Q: What is the target?

A: A MarR family transcriptional regulator from Actinomycetes, possibly just one domain of it. The site is largely helical, with several tryptophans and nearby charged residues.

Q: The target sequence is: MEKPSPQLPQSSAHPHDAHAHNSTEARWLSADEQAAWLSLWTTTVWLPTRLDQQMRRDAGLSLVEYHSLSQIDMSPERTLRLSELASVTNMSLSHLSRVVTRLEKAGLLRREPDPSDGRSTLAILTDAGHDRVVAAAPGHVEAVRTYVFDRLDAKQKDALGDALGPIAEALHPARIARL

The starting 94-residue minibinder is: MTLEEAFEQLLDEVTAAFPSLVASESTSLHKKYQIFMGKLESLHAGAKNLWFPNNPDPEKEAEARKQLQALAEEFEAFKKELAEAVKKAEEANQ

The two are predicted to dock like this:
């Protein structure tokens, strides 16, 4: 009884070629795919930077501070575990801890032990934190419109949603993308 | 110049080179460009936390600056190679 040998991946379109060509060639992007990737990656670099600049200028909050407060505001009873907040904001726990400490000192949220798990900490949005989110939201929406949607026609807006939806789902972001 | 500003300047240069890359019609330069983009992405990922104001780390910042300078020099060499390839492609089309 003979075990088949492992086979290296092949780059050819047909699996039955008698001679394997060099199959170590990477799956390089086409020129069109490279152009799209450059646009996408450049957007991921600059869009958060520009939104952060706008938020600091107009509301006195960093972008991550605004998103942290907004996530808690949308949560049941305006409450999230710190671990859940770190996940949905894509921050390390150490980074989030510093953000939450600043927001707590500003009176915009408070921390309490989770009564269902004494090792966990809850972040609870204060009324002042809610008011701050409400006050900052119009400027944030205007910036999103200015930087993204005012650049696009209706067909491009539809295409953007259609393209990014499957990508965002495959990346498994903590449920923020369902908004 | 801050680390962030130096990174932005290099990214602007890389972005600006893309039309010449297309005009070069060179498969090998497209592959080199994609490899370079991967290095730039990796540097950005490793360095972005250095810009958080409550966690300064001068030693890590200095290392990031060295890496960024090396990438900038690599891209200068790439731009020279790119200019040659564009010239050859234009001559071949005449």
């Amino acid at each position: 009884m003979e075990k088949p040998s492992p086979q290296l991946p092949q780059s050819s379109a047909h699996p039955h070629d008698a001679h394997a060509h060099n199959s170590t060639e990477a799956r390089w992007l086409s020129a069109d795919e490279q152009a799209a990737w450059l646009s996408l990656w450049t957007t991921t670099v600059w869009l958060p930077t520009r939104l952060d600049q706008q938020m600091r200028r107009d509301a006195g909050l960093s972008l991550v501070e605004y998103h942290s407060l907004s996530q808690i505001d949308m949560s049941p009873e305006r409450t999230l575990r710190l671990s859940e907040l770190a996940s949905v904001t894509n921050m390390s726990l150490s980074h989030l801890s510093r953000v939450v400490t600043r927001l707590e000192k500003a009176g915009l949220l408070r921390r309490e032990p989770d009564p269902s798990d004494g090792r966990s900490t809850l972040a609870i949005l204060t009324d002042a934190g809610h008011d701050r989110v409400v006050a900052a939201a119009p400027g944030h929406v205007e910036a999103v419109r200015t930087y993204v949607f005012d650049r696009l026609d209706a067909k491009q807006k539809d295409a953007l949603g259609d393209a990014l939806g499957p990508i965002a789902e495959a990346l498994h972001p903590a449920r923020i993308a369902r908004l | 110049m801050t680390l962030e500003e130096a990174f932005e300047q290099l990214l602007d240069e890389v972005t600006a080179a893309f039309p010449s890359l297309v005009a070069s019609e060179s498969t090998s330069l497209h592959k080199k460009y994609q490899i370079f983009m991967g290095k730039l992405e990796s540097l950005h990922a490793g360095a972005k936390n250095l810009w958080f104001p409550n966690n300064p780390d001068p030693e890590k910042e200095a290392e990031a600056r060295k890496q960024l300078q090396a990438l900038a020099e690599e891209f200068e060499a790439f731009k020279k190679e790119l200019a040659e390839a564009v010239k050859k492609a234009e001559e071949a089309n005449q």

How are designs judged?

A: Each is compared with the parent sequence, the best so far. All structures and binding effects here are computed, not measured.

Q: Binder loop residue Phe52 has no consistent target contact. With Phe52→Asp, would you predict a stronger or weaker binder?

A: Neither; comparable to before. Aspartate finds no steady partner either, and the parent sequence stays.

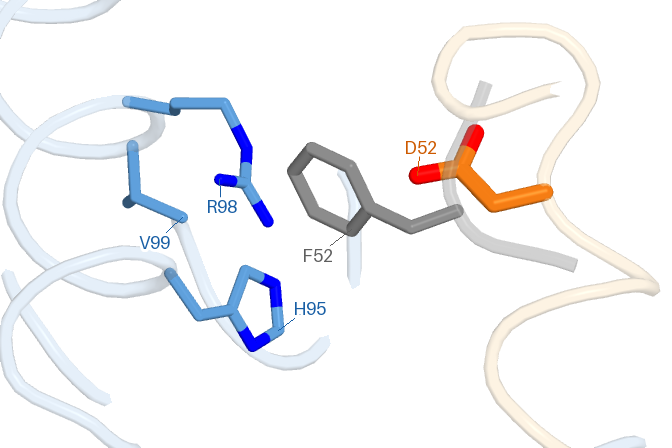
Phe52→Asp near target His95, Arg98 and Val99, with the old side chain gray, the new one orange and target residues blue. Here and below, any dashes link polar atoms that lie close in one sampled model; only those that persist from model to model count as bonds in the text.

Q: Binder Lys31 pairs with target Glu25 and touches Trp28; binder Glu41 hydrogen-bonds to target Trp37 and touches Trp41. Does Lys31→Pro/Glu41→Gln sacrifice binding strength?

A: Yes, predicted strength falls. No reliable pose emerges. Proline removes the charge and may disrupt helix 2, though either substitution could be responsible.

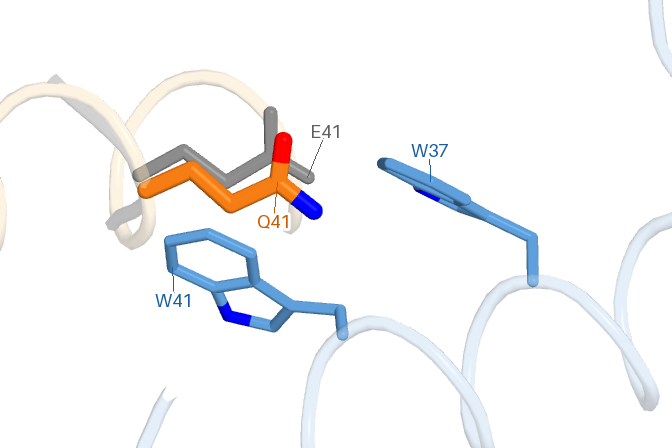
Glu41→Gln beside target Trp37 and Trp41.

Q: Binder Glu8, in helix 1, rests against target Trp46; binder Asn49, in helix 2, has no steady partner. How does Glu8→Leu/Asn49→Asp change affinity?

A: It probably raises it, and this becomes the parent sequence. Leu8 still meets target Trp46, while Asp49 grazes target Ser92 and His95. Leucine plausibly suits the aromatic ring better, but its contribution is not isolated.

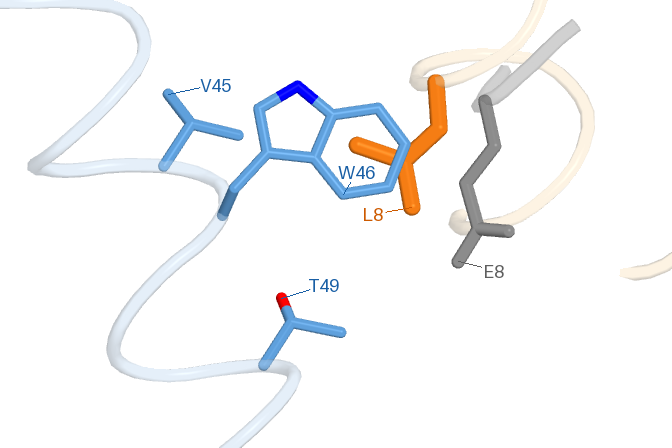
Glu8→Leu with target Val45, Trp46 and Thr49.

Q: Binder Glu41 bonds to target Trp37, and binder loop residue Asn55 brushes target Arg98. Estimate whether Glu41→Tyr/Asn55→Gln improves, impairs or maintains binding.

A: It likely impairs it. Tyr41 lies against target Trp37 and Trp41 without the hydrogen bond, and Gln55 loses touch. Either loss could matter.

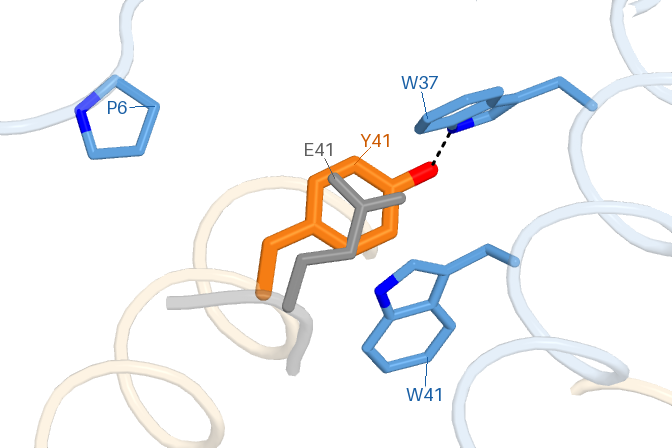
Glu41→Tyr with target Pro6, Trp37 and Trp41.

Q: Binder Leu11 contacts target Trp41, Thr42 and Val45; binder Met37 contacts target Leu38 and Trp41. How does Leu11→Tyr/Met37→Val alter the interaction?

A: The predicted interaction is diminished. The binder's placement is uncertain, but tyrosine may crowd this hydrophobic patch, and valine lacks methionine's reach.

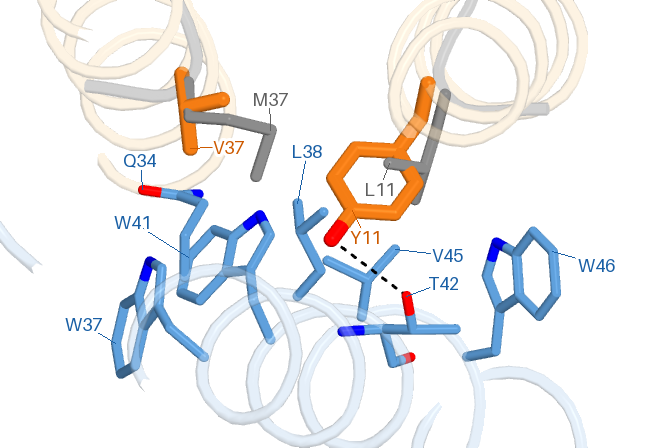
Leu11→Tyr/Met37→Val around target Leu38, Trp41, Thr42 and Val45.

Q: Binder loop residue Asn54 skims target His95, Arg98, Val99 and Arg102. Would Asn54→Asp give a stronger or weaker binder?

A: Stronger, by prediction, and it is carried forward. Asp54 forms a salt bridge with target Arg102, which apparently outweighs repulsion from nearby target Glu65.

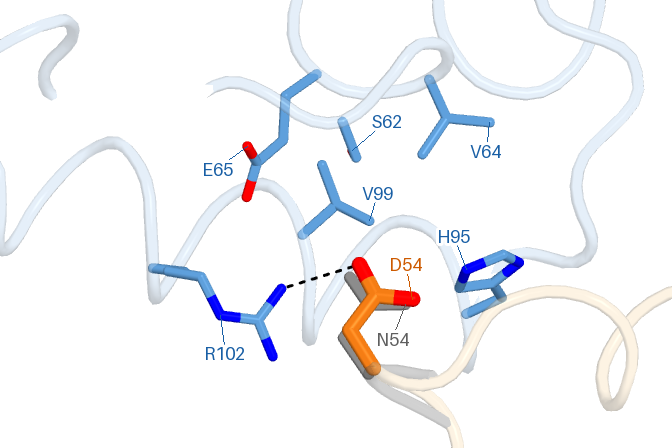
Asn54→Asp with target Glu65, His95, Val99 and Arg102.

Q: Binder Leu8 touches target Trp46, and Asp54 holds that salt bridge. Does Leu8→Phe/Asp54→Lys sacrifice binding strength?

A: Yes, modelled strength drops. The binder shifts, with Phe8 against target Val45 and Trp46. Lys54 loses the bridge and approaches positively charged target Arg56, so charge reversal is a plausible cause.

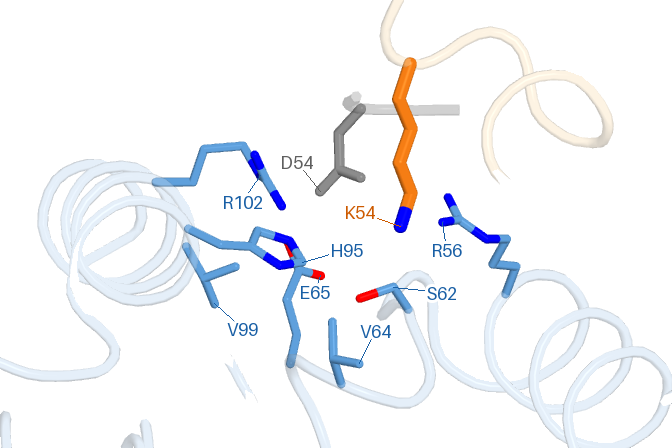
Asp54→Lys with target Arg56, Glu65 and Arg102.

Q: Binder Gln34 contacts target Trp28, Leu29 and Gln34, hydrogen-bonding to Leu29's backbone. Binder Asn55 now touches target His95 and bonds to Arg98. How does Gln34→Phe/Asn55→Leu change affinity?

A: It probably lowers it. Phe34 meets target Trp28, Leu29 and Trp37, and Leu55 meets target Arg98. The pose moves, parting binder Tyr33 from target Gln34. Nonpolar contact seems a poor replacement for the hydrogen bonds.

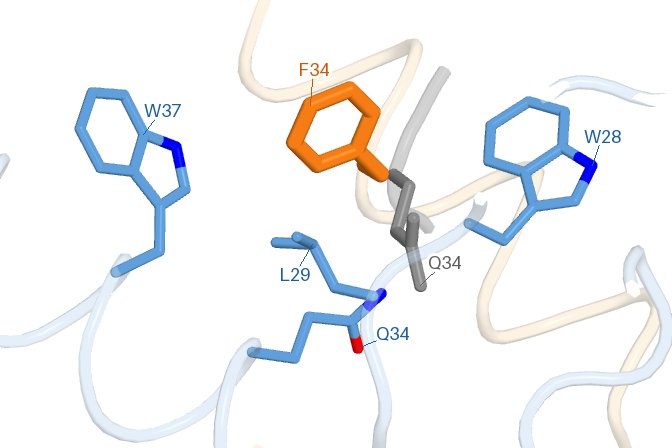
Gln34→Phe among target Trp28, Leu29, Gln34 and Trp37.

Q: Binder Phe52 now lies against target Asp52 and Val64, while binder Asn55 bonds to target Arg98. Would Phe52→Arg/Asn55→Ala improve, impair or maintain binding?

A: It likely impairs it. Arg52 has no lasting contact, and Ala55 only grazes target Arg98. Lost packing and lost hydrogen bonding may both contribute.

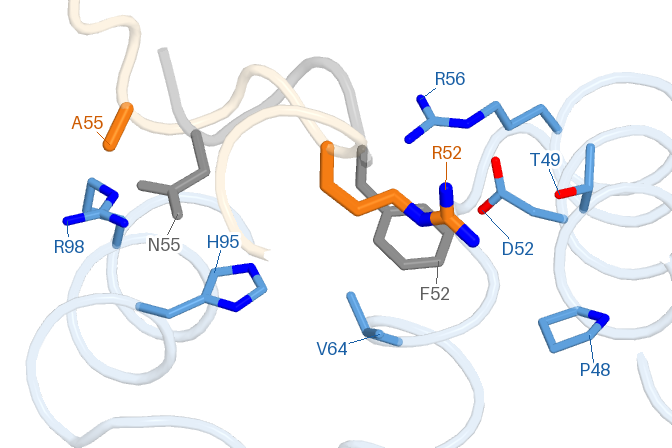
Phe52→Arg/Asn55→Ala near target Asp52, Arg56, Val64, His95 and Arg98.

Q: Binder Glu41 and Asn55 hydrogen-bond to target Trp37 and Arg98, respectively. State how Glu41→Phe/Asn55→Thr alters the interaction.

A: It is predicted to weaken. Phe41 touches only target Trp41, which binder His44 no longer reaches, and Thr55 just brushes target Arg98. The missing hydrogen bonds may explain it.

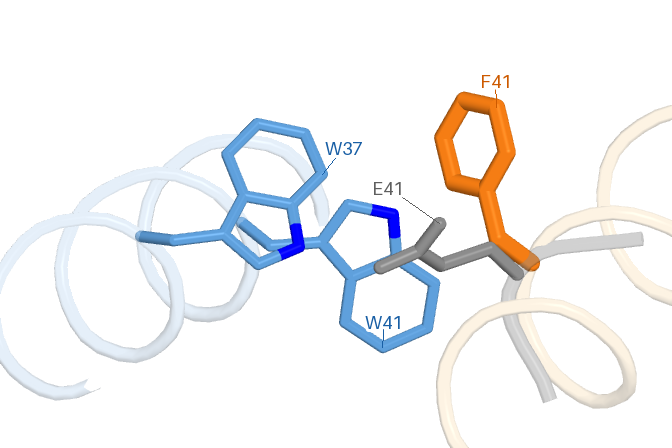
Glu41→Phe beside target Trp37 and Trp41.

Q: Binder Phe18, in helix 1, sits against target Gln34, Ala35 and Leu38; binder Glu41 bonds to target Trp37. Would Phe18→Tyr/Glu41→Trp make a stronger or weaker binder?

A: Far weaker, as predicted. There is no dependable pose to explain why, although both larger side chains could crowd the interface.

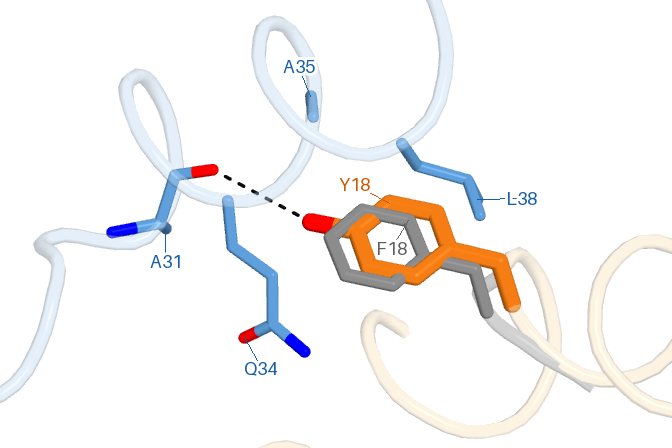
Phe18→Tyr with target Ala31, Gln34, Ala35 and Leu38.

Q: Binder Phe18 covers that same patch, and binder Asp49 now hydrogen-bonds to target Ser92. Does Phe18→Ala/Asp49→Ala sacrifice binding strength?

A: Yes, computed strength declines. Neither alanine keeps a steady contact, presumably because both are too short, and the binder repositions.

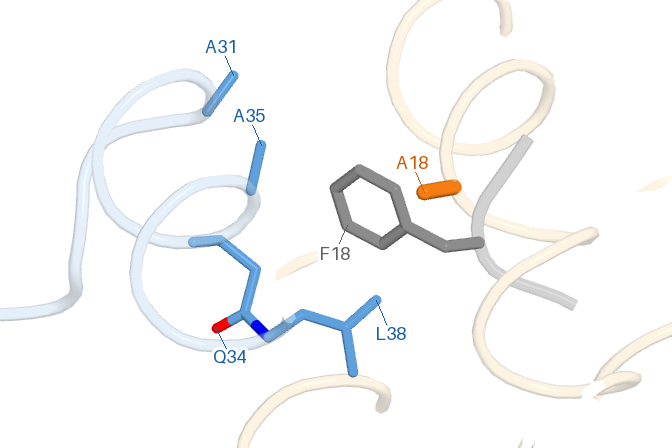
Phe18→Ala with target Ala31, Gln34, Ala35 and Leu38.

Q: Binder Leu11 nestles among target Trp41, Thr42, Val45 and Trp46; binder Glu41 bonds to target Trp37. How does Leu11→Phe/Glu41→Phe change affinity?

A: It probably lowers it. Phe11 keeps those neighbours, but Phe41 loses target Trp37. Binder Phe7 and His44 leave target Trp41, and binder Tyr33 leaves target Gln34, suggesting that extra bulk disturbs the surrounding fit.

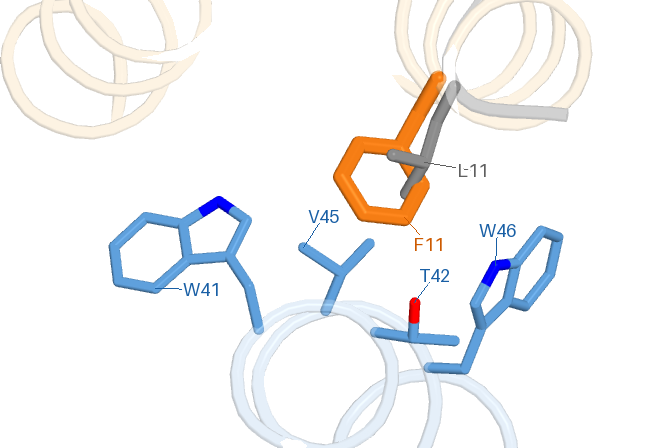
Leu11→Phe among target Trp41, Thr42, Val45 and Trp46.

Q: Binder Gln34 and Glu41 hydrogen-bond to target Leu29 and Trp37, respectively. Estimate whether Gln34→Trp/Glu41→Leu improves, impairs or maintains binding.

A: It likely impairs it severely. No trustworthy pose results, perhaps because helix 2 loses polar anchors that position it.

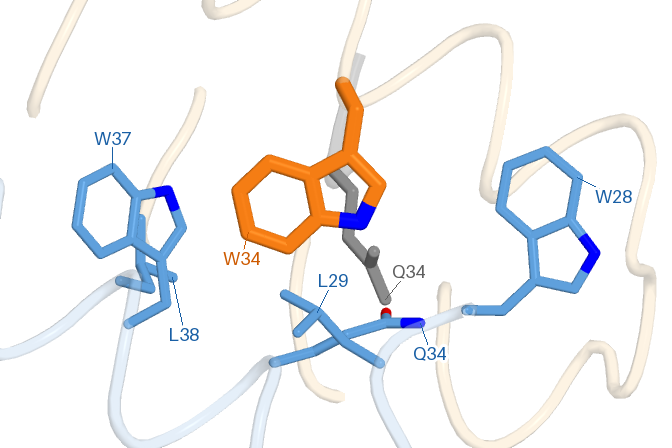
Gln34→Trp near target Trp28, Leu29, Gln34 and Trp37.

Q: Binder Glu4, in helix 1, hydrogen-bonds to target Thr49; binder Phe52 touches target Asp52 and Val64. How does Glu4→Gln/Phe52→Asp alter the interaction?

A: The predicted interaction is greatly enhanced, giving a new parent sequence. The pose shifts, and Gln4 only grazes target Thr49. Binder Asp52 forms a salt bridge with target Arg56 and a hydrogen bond with target His95. These may drive the gain, but Phe52→Asp alone makes little difference in the starting design, so any benefit seems to depend on Gln4 or the substitutions already kept.

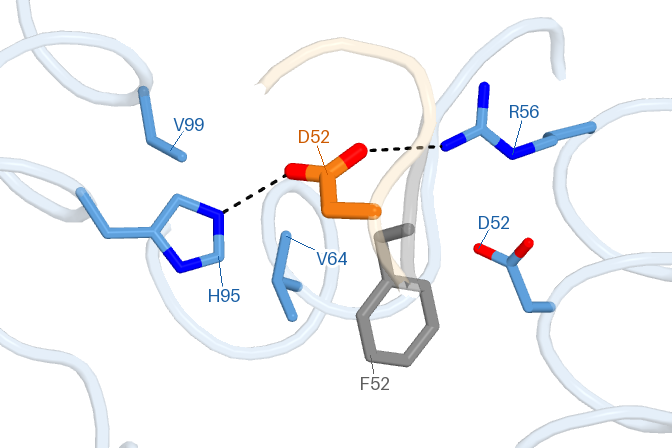
Phe52→Asp with target Asp52, Arg56, Val64 and His95.

Q: Binder Thr15, in helix 1, lightly touches target Leu38 and Thr42. Would Thr15→Val give a stronger or weaker binder?

A: Neither; predicted binding is comparable, and the parent sequence stays. Val15 merely brushes target Thr42, suggesting a peripheral position.

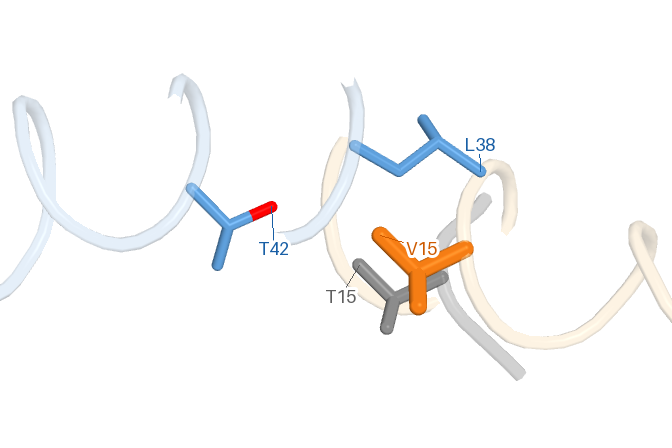
Thr15→Val beside target Leu38 and Thr42.

Q: Binder Leu8 and Leu40 rest on target Trp46 and Trp41, respectively. Does Leu8→Glu/Leu40→Pro sacrifice binding strength?

A: Yes, a large loss is predicted. Glu8 keeps target Trp46 and gains a salt bridge with target Arg50, but Pro40 scarcely reaches target Trp41. The pose changes, and binder Asn55 stops packing against target His95. Proline may distort helix 2, and losing Leu8 could add to the cost.

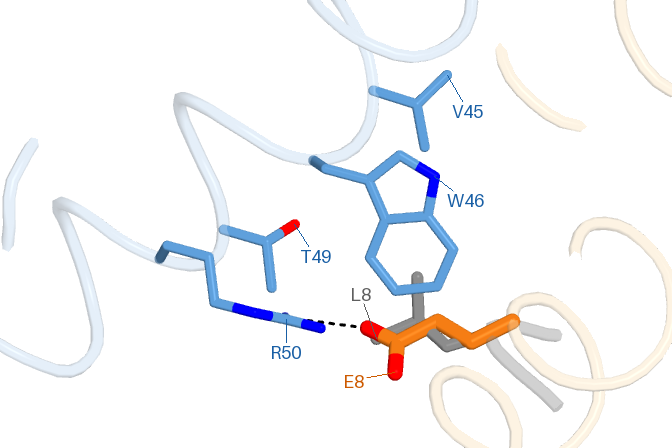
Leu8→Glu with target Val45, Trp46, Thr49 and Arg50.

Q: Which design is best overall?

A: The one carrying Glu4→Gln/Glu8→Leu/Asn49→Asp/Phe52→Asp/Asn54→Asp, predicted to bind far better than the start, with a confidently modelled interface. Its sequence is: MTLQEAFLQLLDEVTAAFPSLVASESTSLHKKYQIFMGKLESLHAGAKDLWDPDNPDPEKEAEARKQLQALAEEFEAFKKELAEAVKKAEEANQ

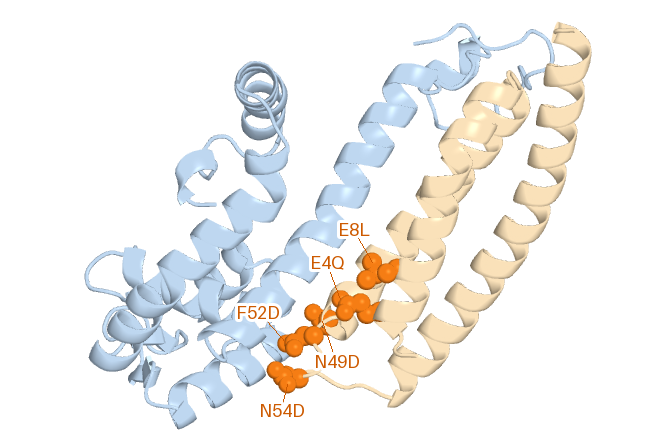
The final complex, with the target pale blue, the binder pale orange and side chains that differ from the start as orange spheres.

Q: What does this target want from a binder?

A: The predictions favor hydrophobic side chains along the target helix bearing Leu38, Trp41, Val45 and Trp46, supplied by binder Phe7, Leu8, Leu11, Phe18, Met37 and Leu40. Beside these, they favor polar anchors: binder Lys31, Gln34 and Glu41, paired respectively with target Glu25, the Leu29 backbone and Trp37.

In and near the binder's loop, they favor short acidic or polar side chains together. Binder Asp49 bonds to target Ser92 and His95, binder Asp52 and Asp54 both pair with target Arg56 in the final pose, and binder Asn55 bonds to target Arg98.

They disfavor proline in helix 2, positive charge at binder positions 52 and 54, aromatic replacements at 11, 34 and 41, and giving up Phe18 or Asn55. These cautions all come from paired substitutions, so each individual cost remains an inference.